# Fitting a minibinder to holo-[acyl-carrier-protein] synthase

A lone tryptophan sits among phenylalanines and arginines on bacterial holo-[acyl-carrier-protein] synthase, just past a glycine-rich loop. This patch is the target site for an 84-residue minibinder. Every structure and binding effect described here is computed, not measured.

Target sequence: MVMGIGTDLTEIGRVERSIARFGERFLERVFTAGEQAYCLRKKGSGESFAARFAAKEAGAKALGTGISRGVSWKEFEVRREPGQRPTLHLSGRAAELAKAMGVVRISLSLTHSRELAMAVVIMEQ

Starting binder: MSREERVRKLLYKKAEKALKAYGYEIDEEIKEEINELIDSSIKMMGDNLDNYSEEDILEVLANYMEVFTPDEEEAKEIMKVILQ

This is the structural model for those sequences.
């Protein structure tokens, strides 16, 4: 049973400008160390960061709280093993709320164009 | 007035108050930035806007403003004013 669904479009340029303007502070507030390590290894890392920002927004929408009620950006972590599709992992308050809803499976899909990153998150019982 | 329009007005007043309290002058560039943060906050809540309390709505705005504020102490002060 689908307990929640979230979609998000993020302008890649907005994320790239935030990184250029705010640097390490922006990255540290929004992204986990693992996400930063992954994205910084990529040429054109802004696209990878934008996709992960979209995933966090989509995850928060699927949870039904947004980034509120103690839920924070880093509690949604995109992980990607070589040769595998990206996955979304919850921690902290976000994980507690998902468990309380009866969520047992989280699905993530990412895509992008030249200018936009898109994420879809489905939370299932 | 729709709930979305009421929420947008509330968010604008709170963001403007917080920025003025920290010492910003609200010129056209700052107004555009405020509206961008409001748009992000509204999109985050989406069709579920009615399910968010006013406190939750202000927290969403505060979290977006924190992300896009370069100085940590400035971000803390801005969030404090918004969440009062």
């Amino acid at each position: 049973m689908v307990m929640g669904i979230g979609t998000d479009l993020t302008e890649i340029g907005r994320v790239e400008r935030s990184i250029a303007r705010f640097g390490e502070r922006f990255l540290e507030r929004v992204f986990t160390a693992g996400e930063q390590a992954y994205c910084l290894r990529k040429k054109g890392s802004g696209e990878s960061f934008a996709a992960r920002f979209a995933a966090k927004e989509a995850g928060a929408k699927a949870l039904g709280t947004g980034i509120s009620r103690g839920v924070s950006w880093k509690e949604f972590e995109v992980r990607r093993e070589p040769g595998q599709r990206p996955t979304l992992h919850l921690s902290g308050r976000a994980a507690e709320l998902a468990k309380a809803m009866g969520v047992v499976r989280i699905s993530l899909s990412l895509t992008h164009s030249r200018e936009l990153a898109m994420a879809v998150v489905i939370m299932e019982q | 007035m729709s709930r979305e329009e009421r929420v947008r007005k509330l968010l604008y007043k709170k963001a403007e108050k917080a920025l003025k309290a920290y010492g910003y002058e609200i010129d056209e560039e700052i107004k555009e930035e405020i509206n961008e943060l409001i748009d992000s906050s509204i999109k985050m809540m989406g069709d579920n806007l009615d399910n968010y309390s006013e406190e939750d709505i202000l927290e969403v705005l505060a979290n977006y403003m924190e992300v896009f504020t370069p100085d940590e102490e400035e971000a803390k002060e801005i969030m404090k004013v918004i969440l009062q």

Each design makes one mutation in the best design so far, initially the starting binder.

## Helix 3 and the loop that follows

Problem: The binder's Tyr64, in helix 3, hydrogen-bonds to the target's Glu57 and rests against its Trp73. What does Tyr64Leu do?

Solution: The design ranks far lower, and no reliable complex emerges. Leucine has neither hydroxyl nor aromatic ring, so it probably cannot serve this partly polar spot.

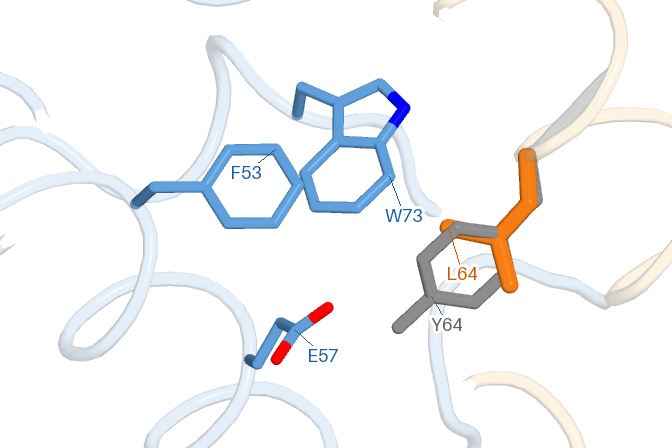
Tyr64Leu, with the old side chain in gray, the new in orange, and target Phe53, Glu57 and Trp73 in blue. Each close-up shows one of several predicted models, with close polar atoms joined by dashes; a bond that most other predictions lack is treated as absent in the text.

Problem: The binder's loop residue Pro70 touches target Phe22 and makes a backbone hydrogen bond to target Arg25. How does Pro70Asp fare?

Solution: It is disfavored by the calculation. The backbone bond survives and binder Glu72 gains a salt bridge to target Arg29, but the Phe22 contact disappears. Proline's nonpolar, rigid ring seems more useful here than a charge.

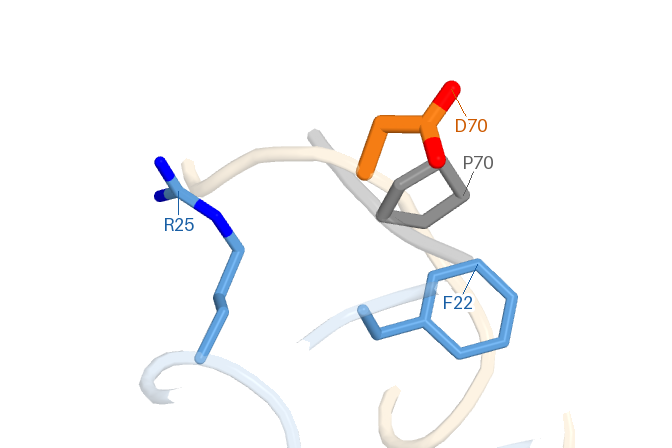
Pro70Asp beside target Phe22 and Arg25.

Problem: Glu59, in binder helix 3, lies against Ser68 of the target loop and hydrogen-bonds to its backbone at Arg69 and Gly70. What happens with Glu59Asp?

Solution: The mutation is predicted to diminish binding. Aspartate keeps the Ser68 and Arg69 contacts but misses Gly70, probably because it is one carbon shorter.

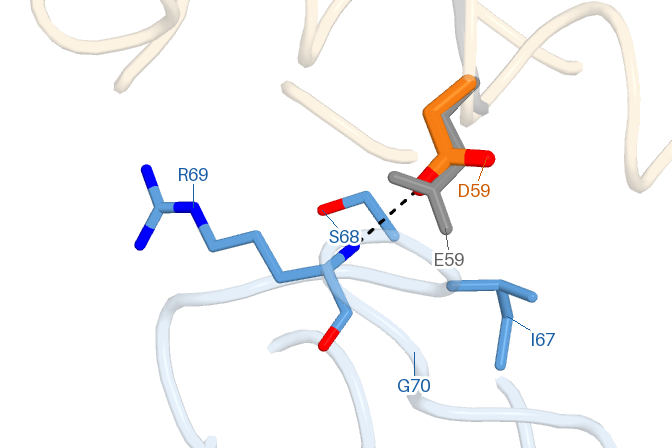
Glu59Asp with target Ile67, Ser68, Arg69 and Gly70.

Problem: On the same binder helix, Asp56 leans on target Arg69. What comes of lengthening it with Asp56Glu?

Solution: This design ranks lower. Glutamate adds a salt bridge to Arg69, while binder Phe68 loses contact with target Phe22. The new pairing may come at the expense of the fit elsewhere.

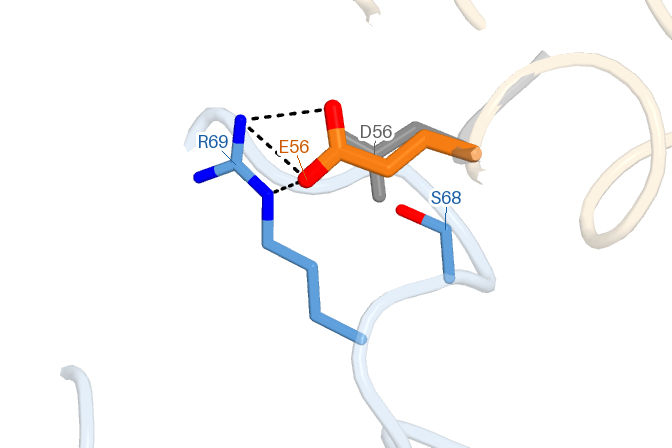
Asp56Glu near target Ser68 and Arg69.

Problem: What if Asp56Ser instead puts a small, neutral side chain where the aspartate meets target Arg69?

Solution: The calculation favors it, and Asp56Ser is carried forward. Serine only grazes target Ser68 and Arg69. Binder Glu59 loses its bond to target Gly70, and binder Glu66 its packing against target Arg29. These losses do not explain the gain, though both mutations at this position suggest that smaller suits it.

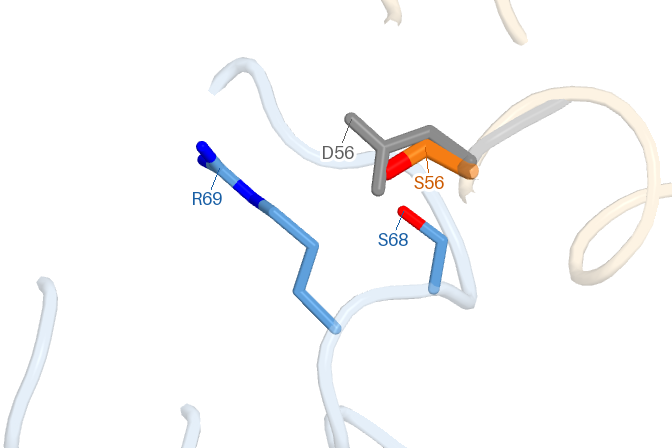
Asp56Ser near target Ser68 and Arg69.

## The loops on both sides of the interface

Problem: Tyr52, in the binder loop before helix 3, packs against target Thr65 and hydrogen-bonds to the target backbone at Thr65 and Gly66. Where does Tyr52Leu rank?

Solution: Far below the best design so far. Leucine merely brushes target Gly64 and Thr65, and contacts shift around binder Met44 and Asn48. Tyrosine's reach and hydroxyl are probably what secure this stretch of the target loop.

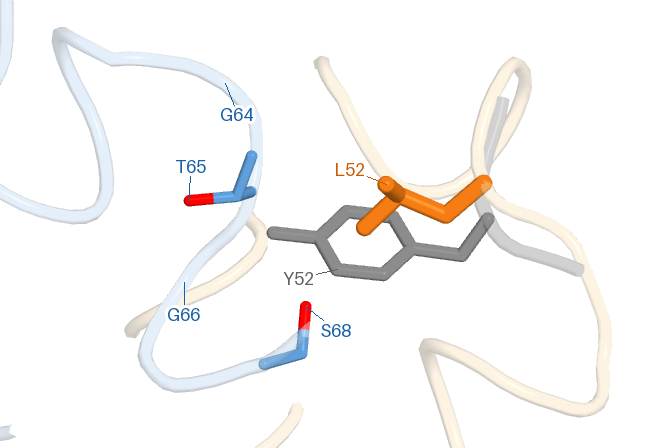
Tyr52Leu with target Gly64, Thr65, Gly66 and Ser68.

Problem: Glu74, in the binder loop after helix 3, has no lasting contact with the target. Does Glu74Pro matter?

Solution: It is predicted to boost binding, and is kept alongside Asp56Ser. Proline makes no steady contact either. Elsewhere, binder Glu59 regains its bond to target Gly70 and packing on the target loop grows, while some contacts with target Lys61, Trp73 and Arg29 lapse. The benefit may be indirect, through a stiffer binder loop.

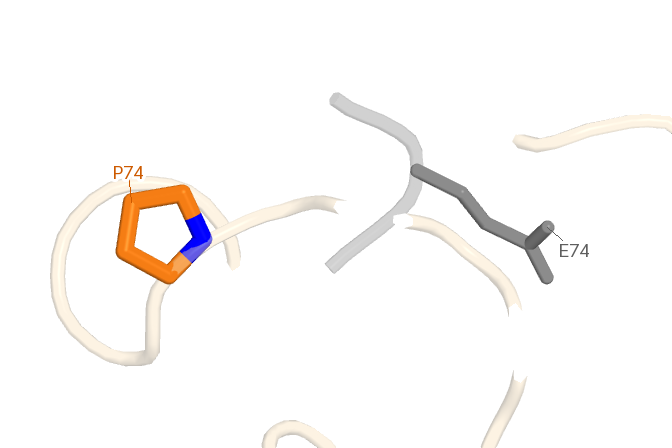
Glu74Pro, with the old binder laid onto the new pose and no target residue close enough to draw.

Problem: Binder Glu59 now touches target Ser68 and Arg69 and bonds to the target backbone at Arg69 and Gly70. What does the charge reversal Glu59Arg bring?

Solution: It is strongly disfavored by the calculation, which finds no convincing bound arrangement. A carboxylate can accept hydrogen bonds from backbone amides. Arginine's side chain cannot, and Arg69 may also repel it.

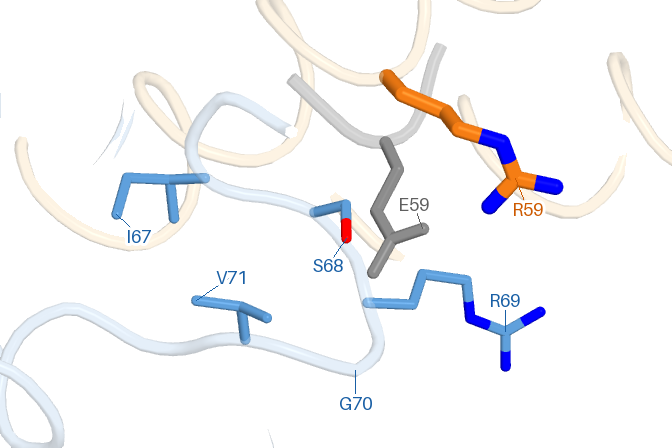
Glu59Arg along the target loop from Ile67 to Val71.

Problem: The binder's loop residue Glu72 packs and forms a salt bridge with target Arg25, and makes a backbone hydrogen bond to target Arg29. How does Glu72Leu compare?

Solution: It ranks higher and becomes the best design so far. The backbone bond remains, while the contacts between this residue and Arg25 go. Binder Pro70 now packs against target Arg25 and Phe26, and binder Phe68 also meets Phe26. That packing plausibly outweighs the lost charge pair.

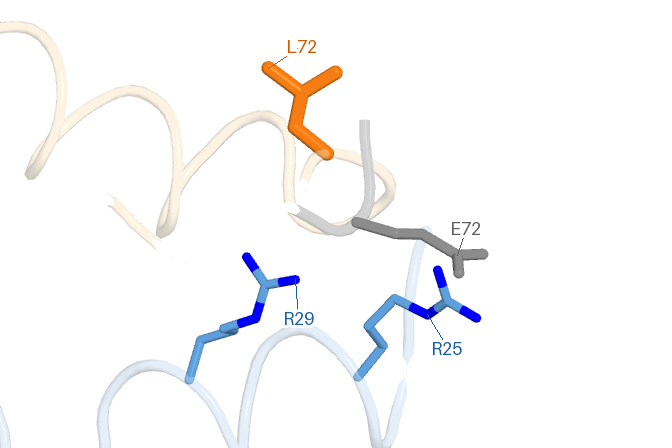
Glu72Leu beside target Arg25 and Arg29.

## Facing the target's helices

Problem: Phe68, at the end of binder helix 3, nestles against target Arg14, Phe26 and Phe53. What is the effect of Phe68Trp?

Solution: The ranking is essentially unchanged, so phenylalanine stays. Tryptophan keeps those partners and adds target Val15 and Ser18, but binder Val67 loses Phe26. The larger ring appears to fit without a net benefit.

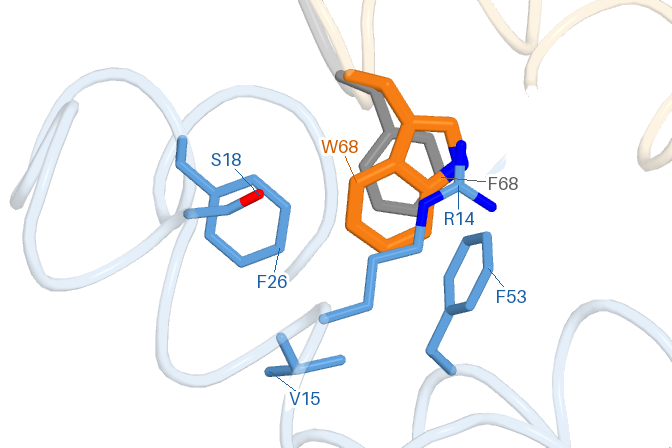
Phe68Trp among target Arg14, Val15, Ser18, Phe26 and Phe53.

Problem: Glu36, in binder helix 2, only skims target Arg14 and Arg17. What follows when Glu36Gln removes its charge?

Solution: Predicted binding holds about level, and the mutation is not kept. Glutamine still lightly touches Arg14, suggesting that this peripheral charge contributes little.

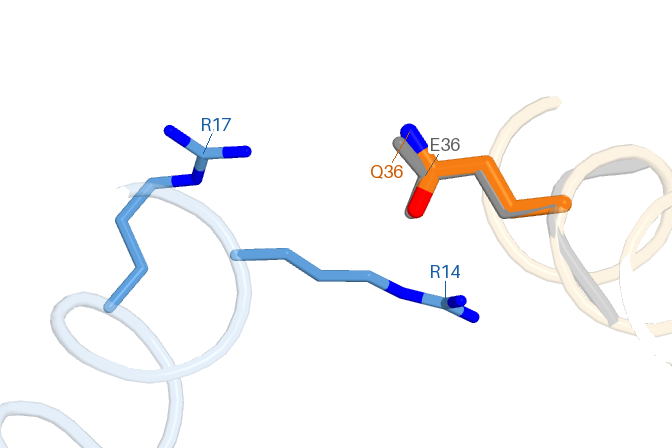
Glu36Gln near target Arg14 and Arg17.

Problem: Phe68Pro replaces the binder ring that contacts target Arg14, Phe26 and Phe53. How does the calculation respond?

Solution: It ranks the design far lower and cannot place the binder with confidence. Unlike tryptophan, proline offers no aromatic surface, and it may also distort the end of the helix.

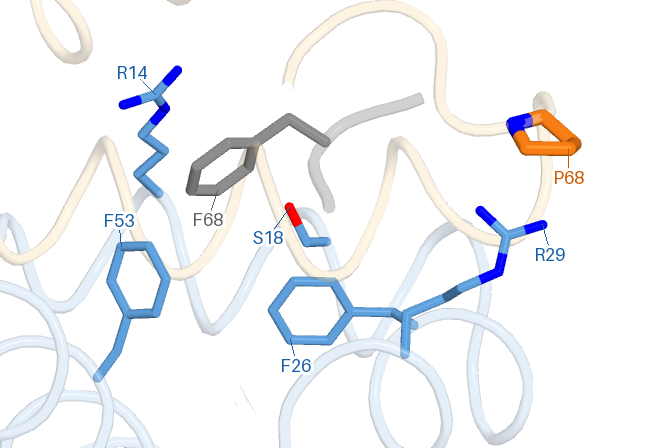
Phe68Pro laid onto the earlier design's pose, with target Arg14, Ser18, Phe26, Arg29 and Phe53.

Problem: Glu66, in binder helix 3, makes a backbone hydrogen bond to target Arg29. What does Glu66Tyr change?

Solution: Binding is predicted to diminish. Tyrosine retains the bond and lies against Arg29, but binder Met44 and Val60 lose target Ile67, and binder Glu59 stops packing against target Arg69. The bulky ring may ease the binder away from the target loop.

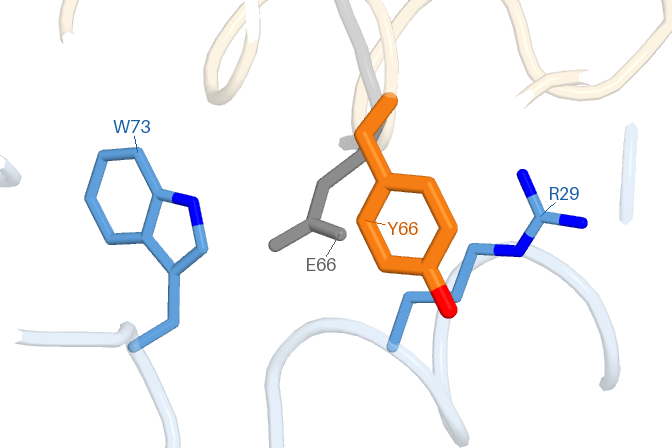
Glu66Tyr with target Arg29 and Trp73.

Problem: Binder Tyr64 now contacts target Phe53, Glu57, Ile67 and Trp73, still hydrogen-bonding to Glu57. How does Tyr64Ile do?

Solution: The calculation heavily disfavors it and yields no dependable pose. As with leucine, a hydrophobic side chain alone seems insufficient, although neither design separates the role of the ring from that of the hydroxyl.

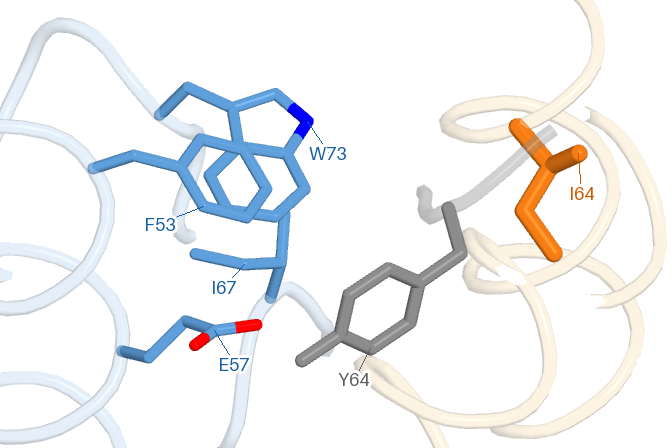
Tyr64Ile among target Phe53, Glu57, Ile67 and Trp73.

## Helix 2 and its adjoining loop

Problem: Glu33, in binder helix 2, forms a salt bridge with target Arg21. What happens when Glu33Gly removes the side chain?

Solution: The design ranks about the same and is not adopted. Glycine makes no lasting contact, but binder Glu29 pairs with Arg21, which may compensate.

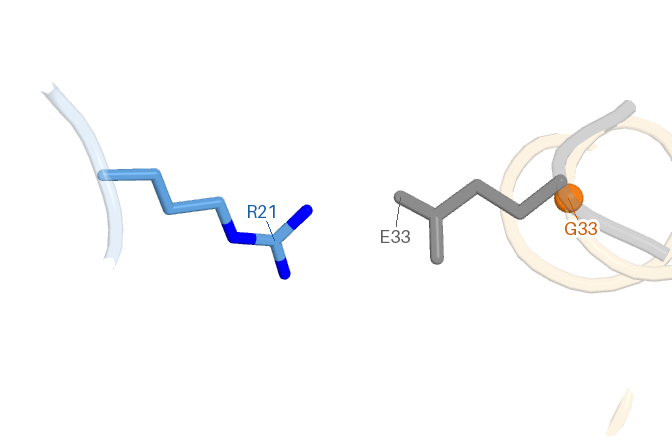
Glu33Gly opposite target Arg21.

Problem: Asn48, in the binder loop after helix 2, makes only glancing contact with target Gly64. What about Asn48Leu?

Solution: Predicted binding falls sharply, with no trustworthy complex to inspect. So faint a contact cannot explain this. Perhaps asparagine supports a loop shape that leucine does not.

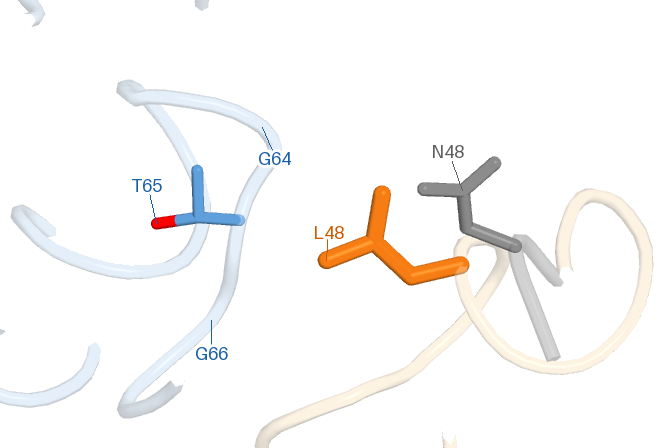
Asn48Leu laid onto the earlier design's pose, with target Gly64, Thr65 and Gly66.

## The whole interface

The best design overall combines Asp56Ser, Glu72Leu and Glu74Pro. It ranks far higher than the start, and its interface is predicted with confidence.

Final binder: MSREERVRKLLYKKAEKALKAYGYEIDEEIKEEINELIDSSIKMMGDNLDNYSEESILEVLANYMEVFTPDLEPAKEIMKVILQ

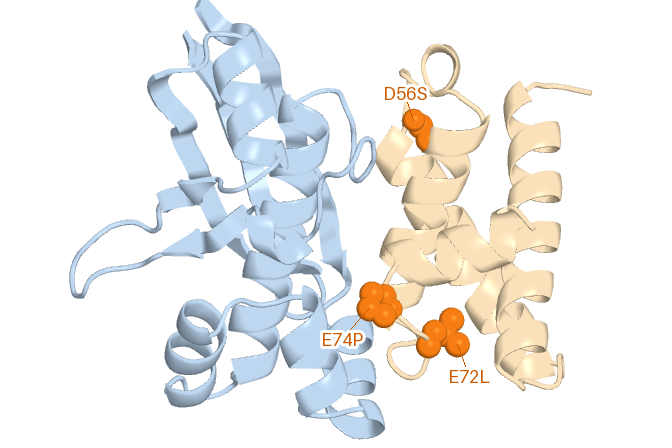
The final complex, with the target in pale blue, the binder in pale orange and the side chains changed from the start as orange spheres.

The predictions favor an aromatic core on binder helix 3: tyrosine at 64, reaching target Glu57 and Trp73, and phenylalanine or tryptophan at 68, against target Phe26 and Phe53. Binder Met44, Val60, Asn63 and Val67 add modelled contacts, though none is tested by mutation. Along the target's glycine-rich loop, the preference is for side chains that reach and hydrogen-bond to its backbone, namely binder Tyr52 and Glu59.

At the binder's edges, the predictions favor a small serine at 56, leucine at 72, prolines at 70 and 74, and asparagine at 48. They disfavor aliphatic replacements for the tyrosines, proline at 68, a shorter or positive residue at 59, and tyrosine at 66. Despite the target's many arginines, they give little reason to add acidic residues for salt bridges: all three retained mutations remove one.